Researcher: The target is bacterial glycine cleavage system H protein: MAEYRDDRYYVESHEWILTDGDTATVGISDFAQEELGDIVYVEADSVGESLEKGEIFGSVESVKVASDLFMPIDGEVLEFNEVLEEEPELINEDAYAAWIIKIKVSDPSQIDDLLDAEKYQEIAE

The starting design is a 67-residue minibinder: YSRILELFRRNARFIKEGSAEGLEDFVFYLRREYGLSEDEFERLVEVFFRVHRRYQRVMRRRRERRG

The two are predicted to dock like this:
């Protein structure tokens, strides 16, 4: 059974967002990493860009498949988690610790439209 | 576990940073050395070159943004 964390919000495309003031971190759920399998490469060539909810901010690639990563809310991409360039498998080890990007939040009210862990679990499983 | 995953992880830096010509030679070497089936070879080539091309594109864009 995949793990779900109550401290953050989710979207149907399986990204999570965890806010901290006017910034937030974004990653993929434990369910998503299970579905992808062993991850070999992750990138977010969007650092410095302002992106809208639903726009692609990067990609994750496993031996089985490549998947696009989508913005859960509007924001400016501030950082890519550089440790993932060397150790992308950290996402498989703990998807909730292995944040992929940090963003500056443009409109915090967009969080109100996202899924909590209970609702996300219903969609994933 | 896939042999492809193991071979990727052992060679991740070369797959990303090597030349396309070097990587081409390398995947054919791996096919011969490990006796890869047609399906295994096709999957290996797909993964290695997909990651290589994406990495090279990202690095080119980073270089262009600085210039």
């Amino acid at each position: 059974m995949a793990e779900y964390r109550d401290d953050r919000y989710y979207v149907e495309s399986h990204e999570w967002i965890l806010t901290d003031g006017d910034t937030a971190t974004v990653g993929i759920s434990d369910f998503a990493q299970e579905e992808l399998g062993d991850i070999v490469y992750v990138e977010a060539d969007s650092v410095g860009e302002s992106l809208e909810k639903g726009e692609i901010f990067g990609s994750v690639e496993s031996v089985k498949v490549a998947s696009d990563l989508f913005m859960p809310i509007d924001g400016e991409v501030l950082e890519f988690n550089e440790v993932l360039e060397e150790e992308p498998e950290l996402i498989n080890e703990d998807a909730y610790a292995a944040w992929i990007i940090k963003i500056k939040v443009s409109d915090p009210s967009q969080i109100d439209d996202l899924l909590d862990a209970e609702k996300y679990q219903e969609i994933a499983e | 576990y896939s042999r492809i995953l193991e071979l990727f992880r052992r060679n991740a830096r070369f797959i990303k940073e090597g030349s396309a010509e070097g990587l081409e030679d390398f995947v054919f070497y791996l096919r011969r050395e490990y006796g890869l089936s047609e399906d295994e070879f096709e999957r290996l080539v797909e993964v290695f070159f997909r990651v290589h091309r994406r990495y090279q594109r990202v690095m080119r864009r980073r270089r262009e943004r600085r210039g």

How does it sit?

Modeller: The structures are computed, and each substitution's effect is inferred from those predictions rather than measured. The binder's first helix lies against target Asp38, Val40, Tyr41 and Val63. Its third helix runs from target Val63 past Tyr41, pairing arginines with target Glu61, Glu43, Asp45 and Glu85. Each round modifies the best design so far, the incumbent.

Researcher: Arg9Asn replaces a first-helix arginine that grazes target Asp38, Ile39 and Glu89. I need a binder at least as good as the incumbent. Does this clear that bar?

Modeller: No, it is predicted to fall short, and it has no reliable placement. Losing a positive charge near acidic side chains may be the cost.

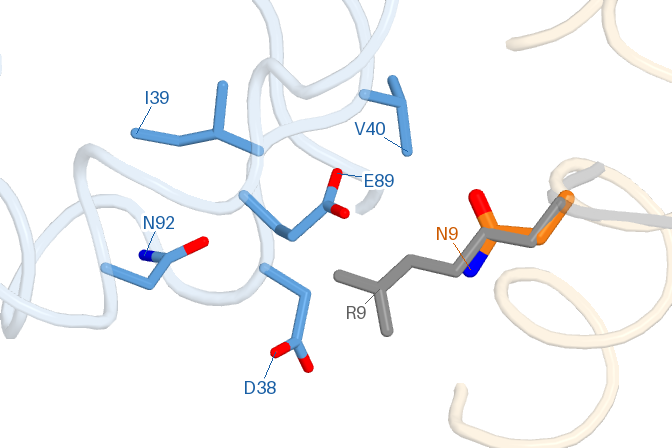
Arg9Asn near target Asp38 and Glu89, with the old side chain gray, the new one orange and target residues blue. Here and below, any dashes link polar atoms that lie close in one sampled model; the text goes by what most predictions agree on, which may be fewer bonds.

Researcher: In the third helix, Val58 rests against target Glu43 and Asp45. Would Val58Gly be worth keeping?

Modeller: No, predicted binding declines, and the bound arrangement is uncertain. Glycine removes the packing side chain and tends to loosen helices; either could matter.

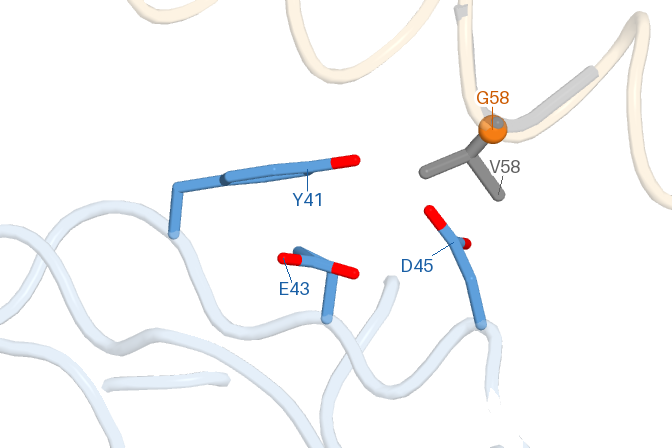
Val58Gly beside target Glu43 and Asp45.

Researcher: In the first helix, Leu5 contacts target Asp38 and Val63, while Arg13 has no consistent partner. True or false: Leu5Tyr with Arg13Gly strengthens binding.

Modeller: False; modelled binding weakens, with no dependable pose. Tyrosine might crowd the interface or glycine might destabilize the helix, but their effects cannot be separated.

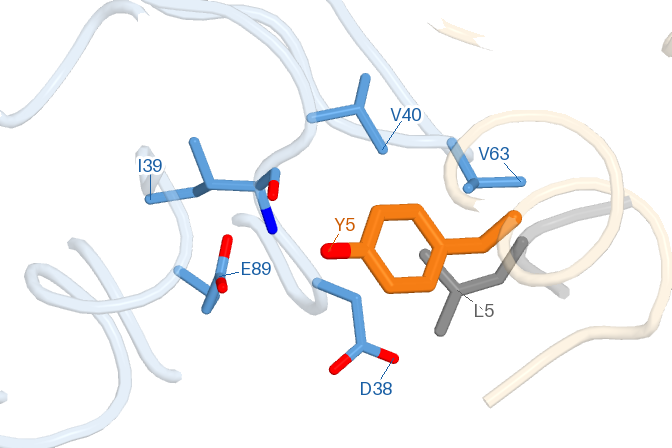
Leu5Tyr laid onto the earlier design's pose, near target Asp38 and Val63.

Researcher: Arg43, in the binder's third helix, makes no lasting target contact. Is Arg43Leu tighter or looser than the incumbent?

Modeller: Tighter, by prediction, so it becomes the incumbent. The leucine packs against target Val63, probably helping to bury that nonpolar side chain. Elsewhere, binder Tyr1 gains a hydrogen bond to target Asp38, and binder Arg50 loses its packing against target Ala66.

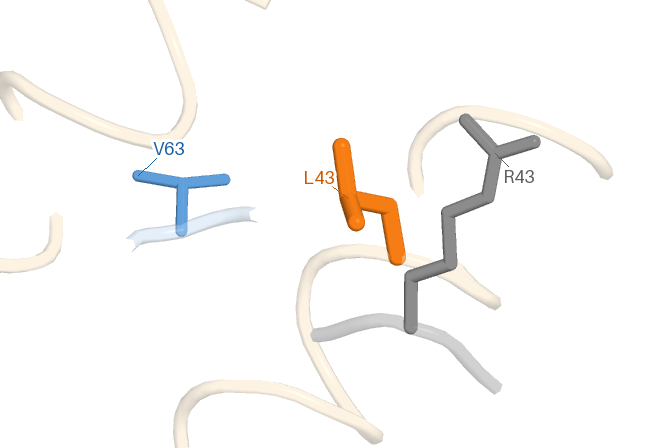
Arg43Leu beside target Val63.

Researcher: Third-helix Val51 touches target Tyr41 and Glu61, and binder Tyr55 also meets Tyr41. Does Val51Asn with Tyr55Val at least match the incumbent?

Modeller: No, it is predicted to fall far short, and its placement is unresolved. A polar amide and the loss of a ring may leave target Tyr41 poorly covered, though neither substitution can be blamed alone.

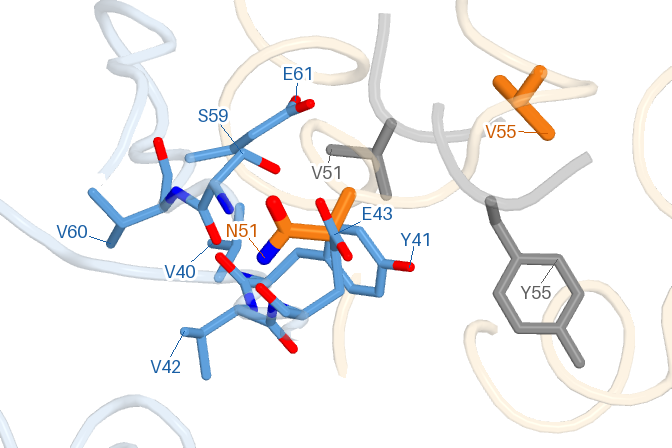
Val51Asn and Tyr55Val laid onto the earlier design's pose, near target Tyr41 and Glu61.

Researcher: Tyr1, at the binder's tip, hydrogen-bonds to target Asp38 and touches Val63. If Tyr1Pro were adopted, would it be worth keeping?

Modeller: Yes, predicted binding improves, and it joins Arg43Leu in the incumbent. Proline has no persistent target contact, but binder Arg54 gains a salt bridge to target Glu61. Proline may suit the approach to the first helix; the local contacts do not explain the gain.

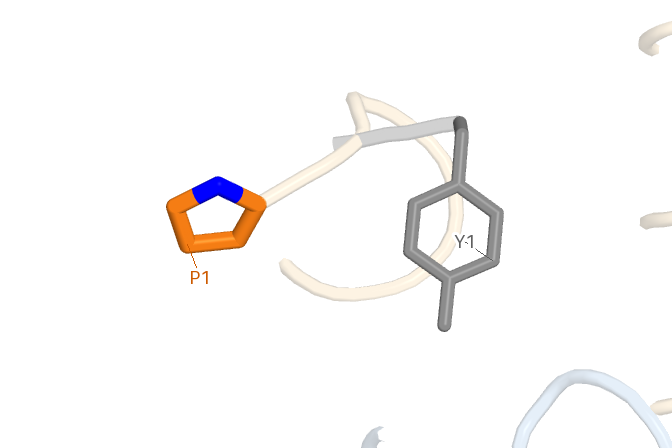
Tyr1Pro, with the old binder laid onto the new pose and no target residue close enough to draw.

Researcher: Second-helix Phe26 has no regular target contact, and third-helix Glu46 brushes target Val63. True or false: Phe26Leu with Glu46Asp strengthens binding.

Modeller: True, computed binding improves, and both are carried forward. Leu26 stays off the interface, Asp46 grazes target Val63 and Lys64, and binder Arg50 gains a hydrogen bond to the backbone of target Val63. The helix may sit better against that loop, but neither substitution earns the credit alone.

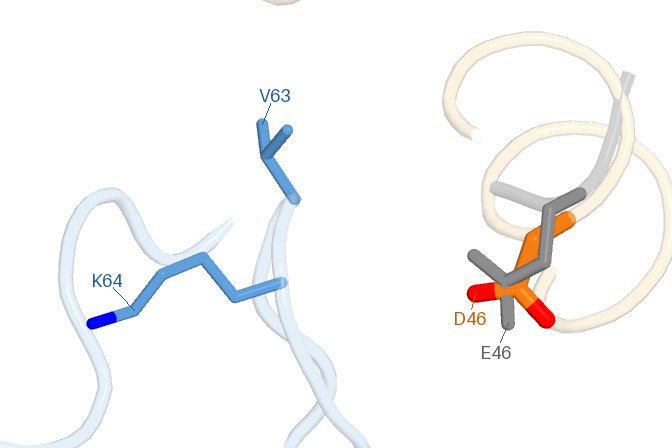
Glu46Asp near target Val63 and Lys64.

Researcher: Binder Arg50 forms a salt bridge with target Glu61, packs against it and Val65, and hydrogen-bonds to the backbone of Ser62, Val63 and Val65. Binder Val58 meets target Glu43 and Asp45. Is Arg50Ser with Val58Lys tighter or looser?

Modeller: Much looser in the prediction. Ser50 only hydrogen-bonds to target Glu61, while Lys58 touches target Asp45 and pairs with Glu85. Binder Arg54 gains a hydrogen bond to target Ser59, but binder Leu43, Val51 and Arg54 lose packing against target Val63, Glu61 and Glu43, respectively. Losing arginine's hold on the loop is a plausible cause, though the lysine may contribute.

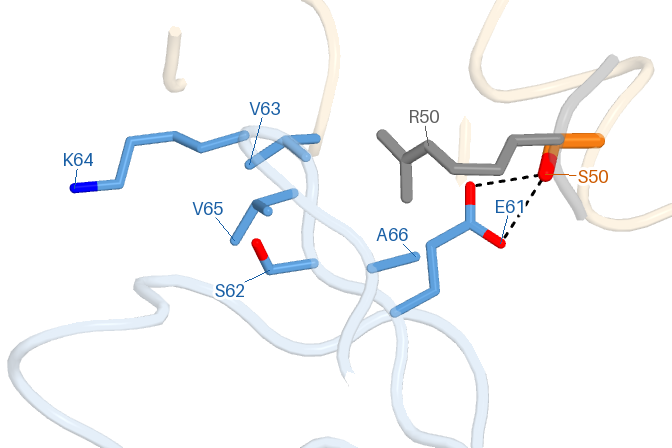
Arg50Ser beside the target stretch from Glu61 to Ala66.

Researcher: Leu5Asn changes the binder leucine lying against target Asp38 and Val63. Is it at least as good as the incumbent?

Modeller: No, its predicted binding falls far short, and no trustworthy pose emerges. Asparagine is near leucine in size but polar, which suggests this spot needs a well-fitted nonpolar side chain.

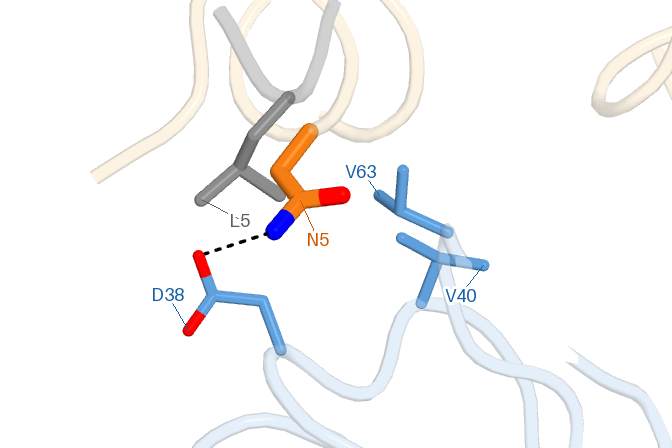
Leu5Asn near target Asp38, Val40 and Val63.

Researcher: First-helix Lys16 leans on target Tyr41. Would Lys16Val be worth adopting?

Modeller: No, expected binding declines sharply. Valine loses steady contact with the target, although binder Arg54 gains a hydrogen bond to target Ser59, and binder Arg65 bonds to the target's Asp45 backbone and pairs with Glu49. Lysine's reach and charge probably both suit this site.

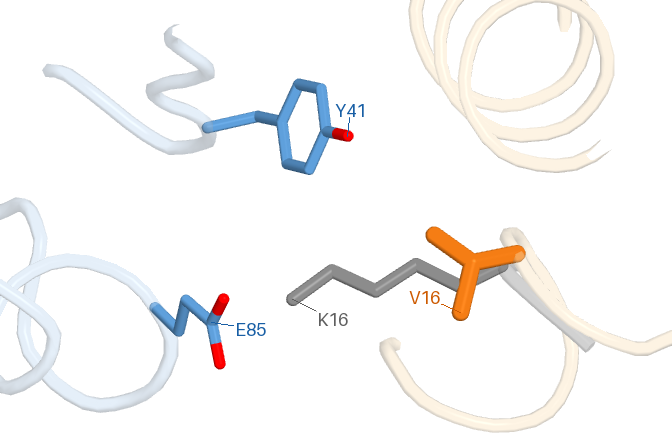
Lys16Val near target Tyr41 and Glu85.

Researcher: Binder Leu5 touches target Asp38 and Val63, and third-helix Val47 also meets Val63. True or false: Leu5Tyr with Val47Tyr strengthens binding.

Modeller: False; it is predicted to be far weaker, without a settled placement. The large rings may overfill the space around target Val63, though the pair does not show which matters more.

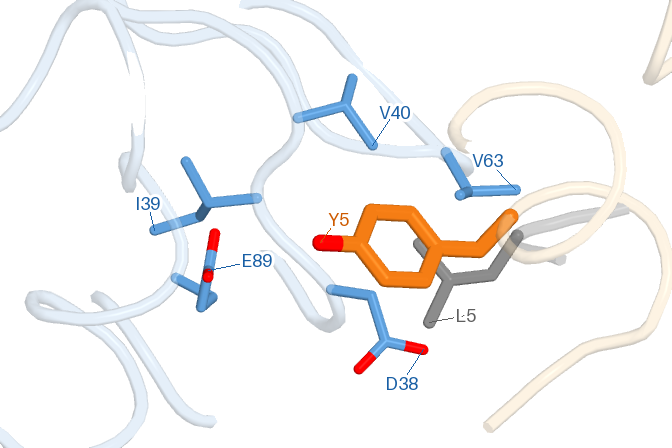
Leu5Tyr overlaid on the earlier design's pose, near target Asp38, Val40 and Val63.

Researcher: Binder Arg9 now just brushes target Glu89. Is Arg9Lys tighter or looser than the incumbent?

Modeller: Neither; predicted affinity is about the same, so arginine stays. Lysine brushes the same glutamate. Since asparagine fares worse in an earlier background, a long, positive side chain seems useful even with little direct contact.

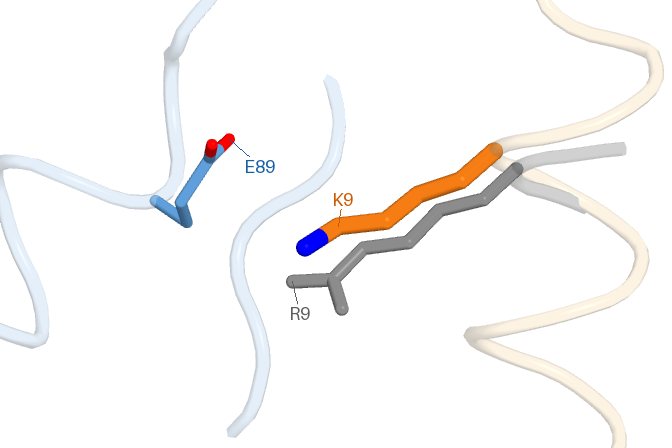
Arg9Lys near target Glu89.

Researcher: Val47Phe replaces a binder valine packed against target Val63. Does it clear the incumbent's bar?

Modeller: No, it misses by a wide margin in the prediction, and the binder cannot be placed reliably. Phenylalanine is also nonpolar, so the likely problem is bulk in a snug space.

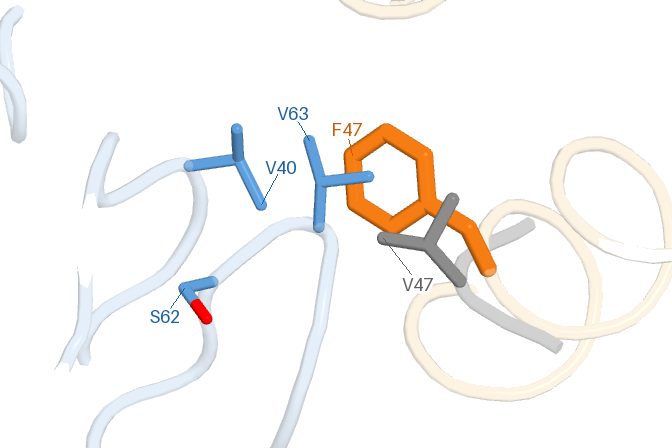
Val47Phe near target Val40, Ser62 and Val63.

Researcher: Binder Lys16 contacts target Tyr41. Third-helix Arg54 packs against target Tyr41 and Glu43, with salt bridges to Glu43 and Glu61. Would Lys16Ile with Arg54Lys be worth keeping?

Modeller: No, modelled binding drops steeply. Ile16 only grazes target Tyr41. Lys54 retains the packing and hydrogen-bonds to target Ser59 but loses the salt bridges, while binder Arg9 gains one with target Glu89. Shorter reach at either position could be responsible; given Lys16Val, the change at 16 might suffice.

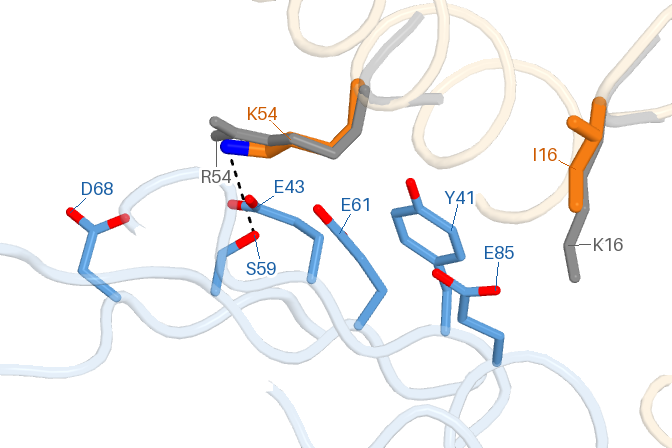
Arg54Lys and Lys16Ile around target Tyr41, Glu43, Ser59 and Glu61.

Researcher: Binder Val58 still sits against target Glu43 and Asp45. True or false: Val58Asn strengthens binding.

Modeller: False; computed binding gets much weaker. Asparagine keeps contact with target Asp45 but loses Glu43. Together with the glycine result, this suggests that valine's nonpolar packing matters even among acidic residues, whose side chains also offer carbon surface.

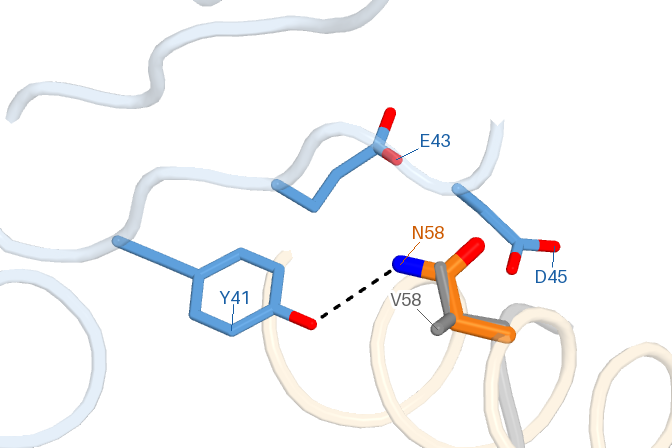
Val58Asn beside target Glu43 and Asp45.

Researcher: Third-helix Tyr55 lies against target Tyr41. Is Tyr55Phe tighter or looser?

Modeller: Neither; its expected affinity roughly matches the incumbent's, and tyrosine stays. Phenylalanine preserves the packing, so the hydroxyl appears dispensable.

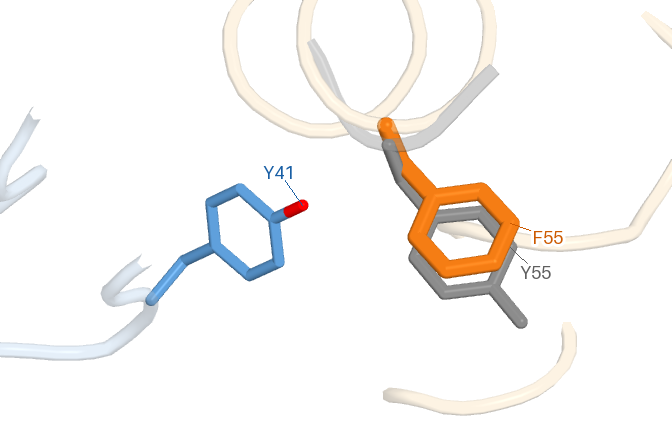
Tyr55Phe beside target Tyr41.

Researcher: Tyr55His puts a different ring in place of that same partner of target Tyr41. Is it at least as good as the incumbent?

Modeller: Yes, it is predicted to be about equal, which leaves the incumbent unchanged. Histidine packs against target Tyr41 and adds a hydrogen bond to it without evident benefit. A flat ring seems sufficient here.

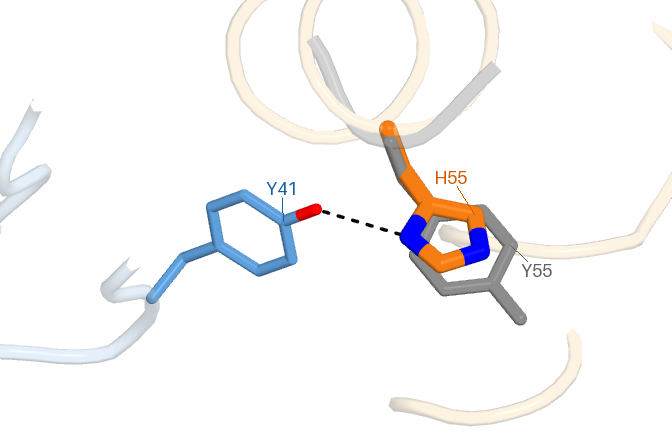
Tyr55His beside target Tyr41.

Researcher: Which design ranks best overall?

Modeller: The one carrying Tyr1Pro, Phe26Leu, Arg43Leu and Glu46Asp. It has a confidently modelled interface and is predicted to bind far better than the start: PSRILELFRRNARFIKEGSAEGLEDLVFYLRREYGLSEDEFELLVDVFFRVHRRYQRVMRRRRERRG

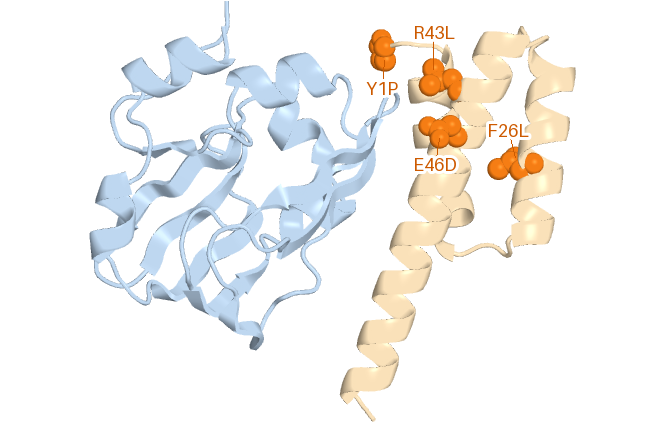
The whole final complex, with the target pale blue, the binder pale orange and side chains that differ from the start as orange spheres.

Researcher: What does this target want from a binder?

Modeller: The predictions favor fitted nonpolar packing surrounded by positive charge. Around target Val63, that means aliphatic side chains: binder Ile4, Leu5, Leu43 and a compact Val47, with Phe8 against target Val40. Around target Tyr41, they favor the binder's long Lys16, Val51 and a ring at 55, where tyrosine, phenylalanine and histidine serve about equally.

Along the acidic surface, the favored design uses Arg50 to hold target Glu61 and the adjoining backbone, Arg54 to bridge target Glu43 and Glu61, and Val58 for packing. Those arginines are only changed in paired substitutions, so their individual importance is inferred. Binder Arg61, Arg62 and Arg65 pair with target Asp45, with Arg62 also reaching Glu85, and binder position 9 accepts arginine or lysine.

The predictions disfavor asparagine at binder positions 5, 9 and 58, glycine at 58, a bulky ring at 47 and a short, branched side chain at 16.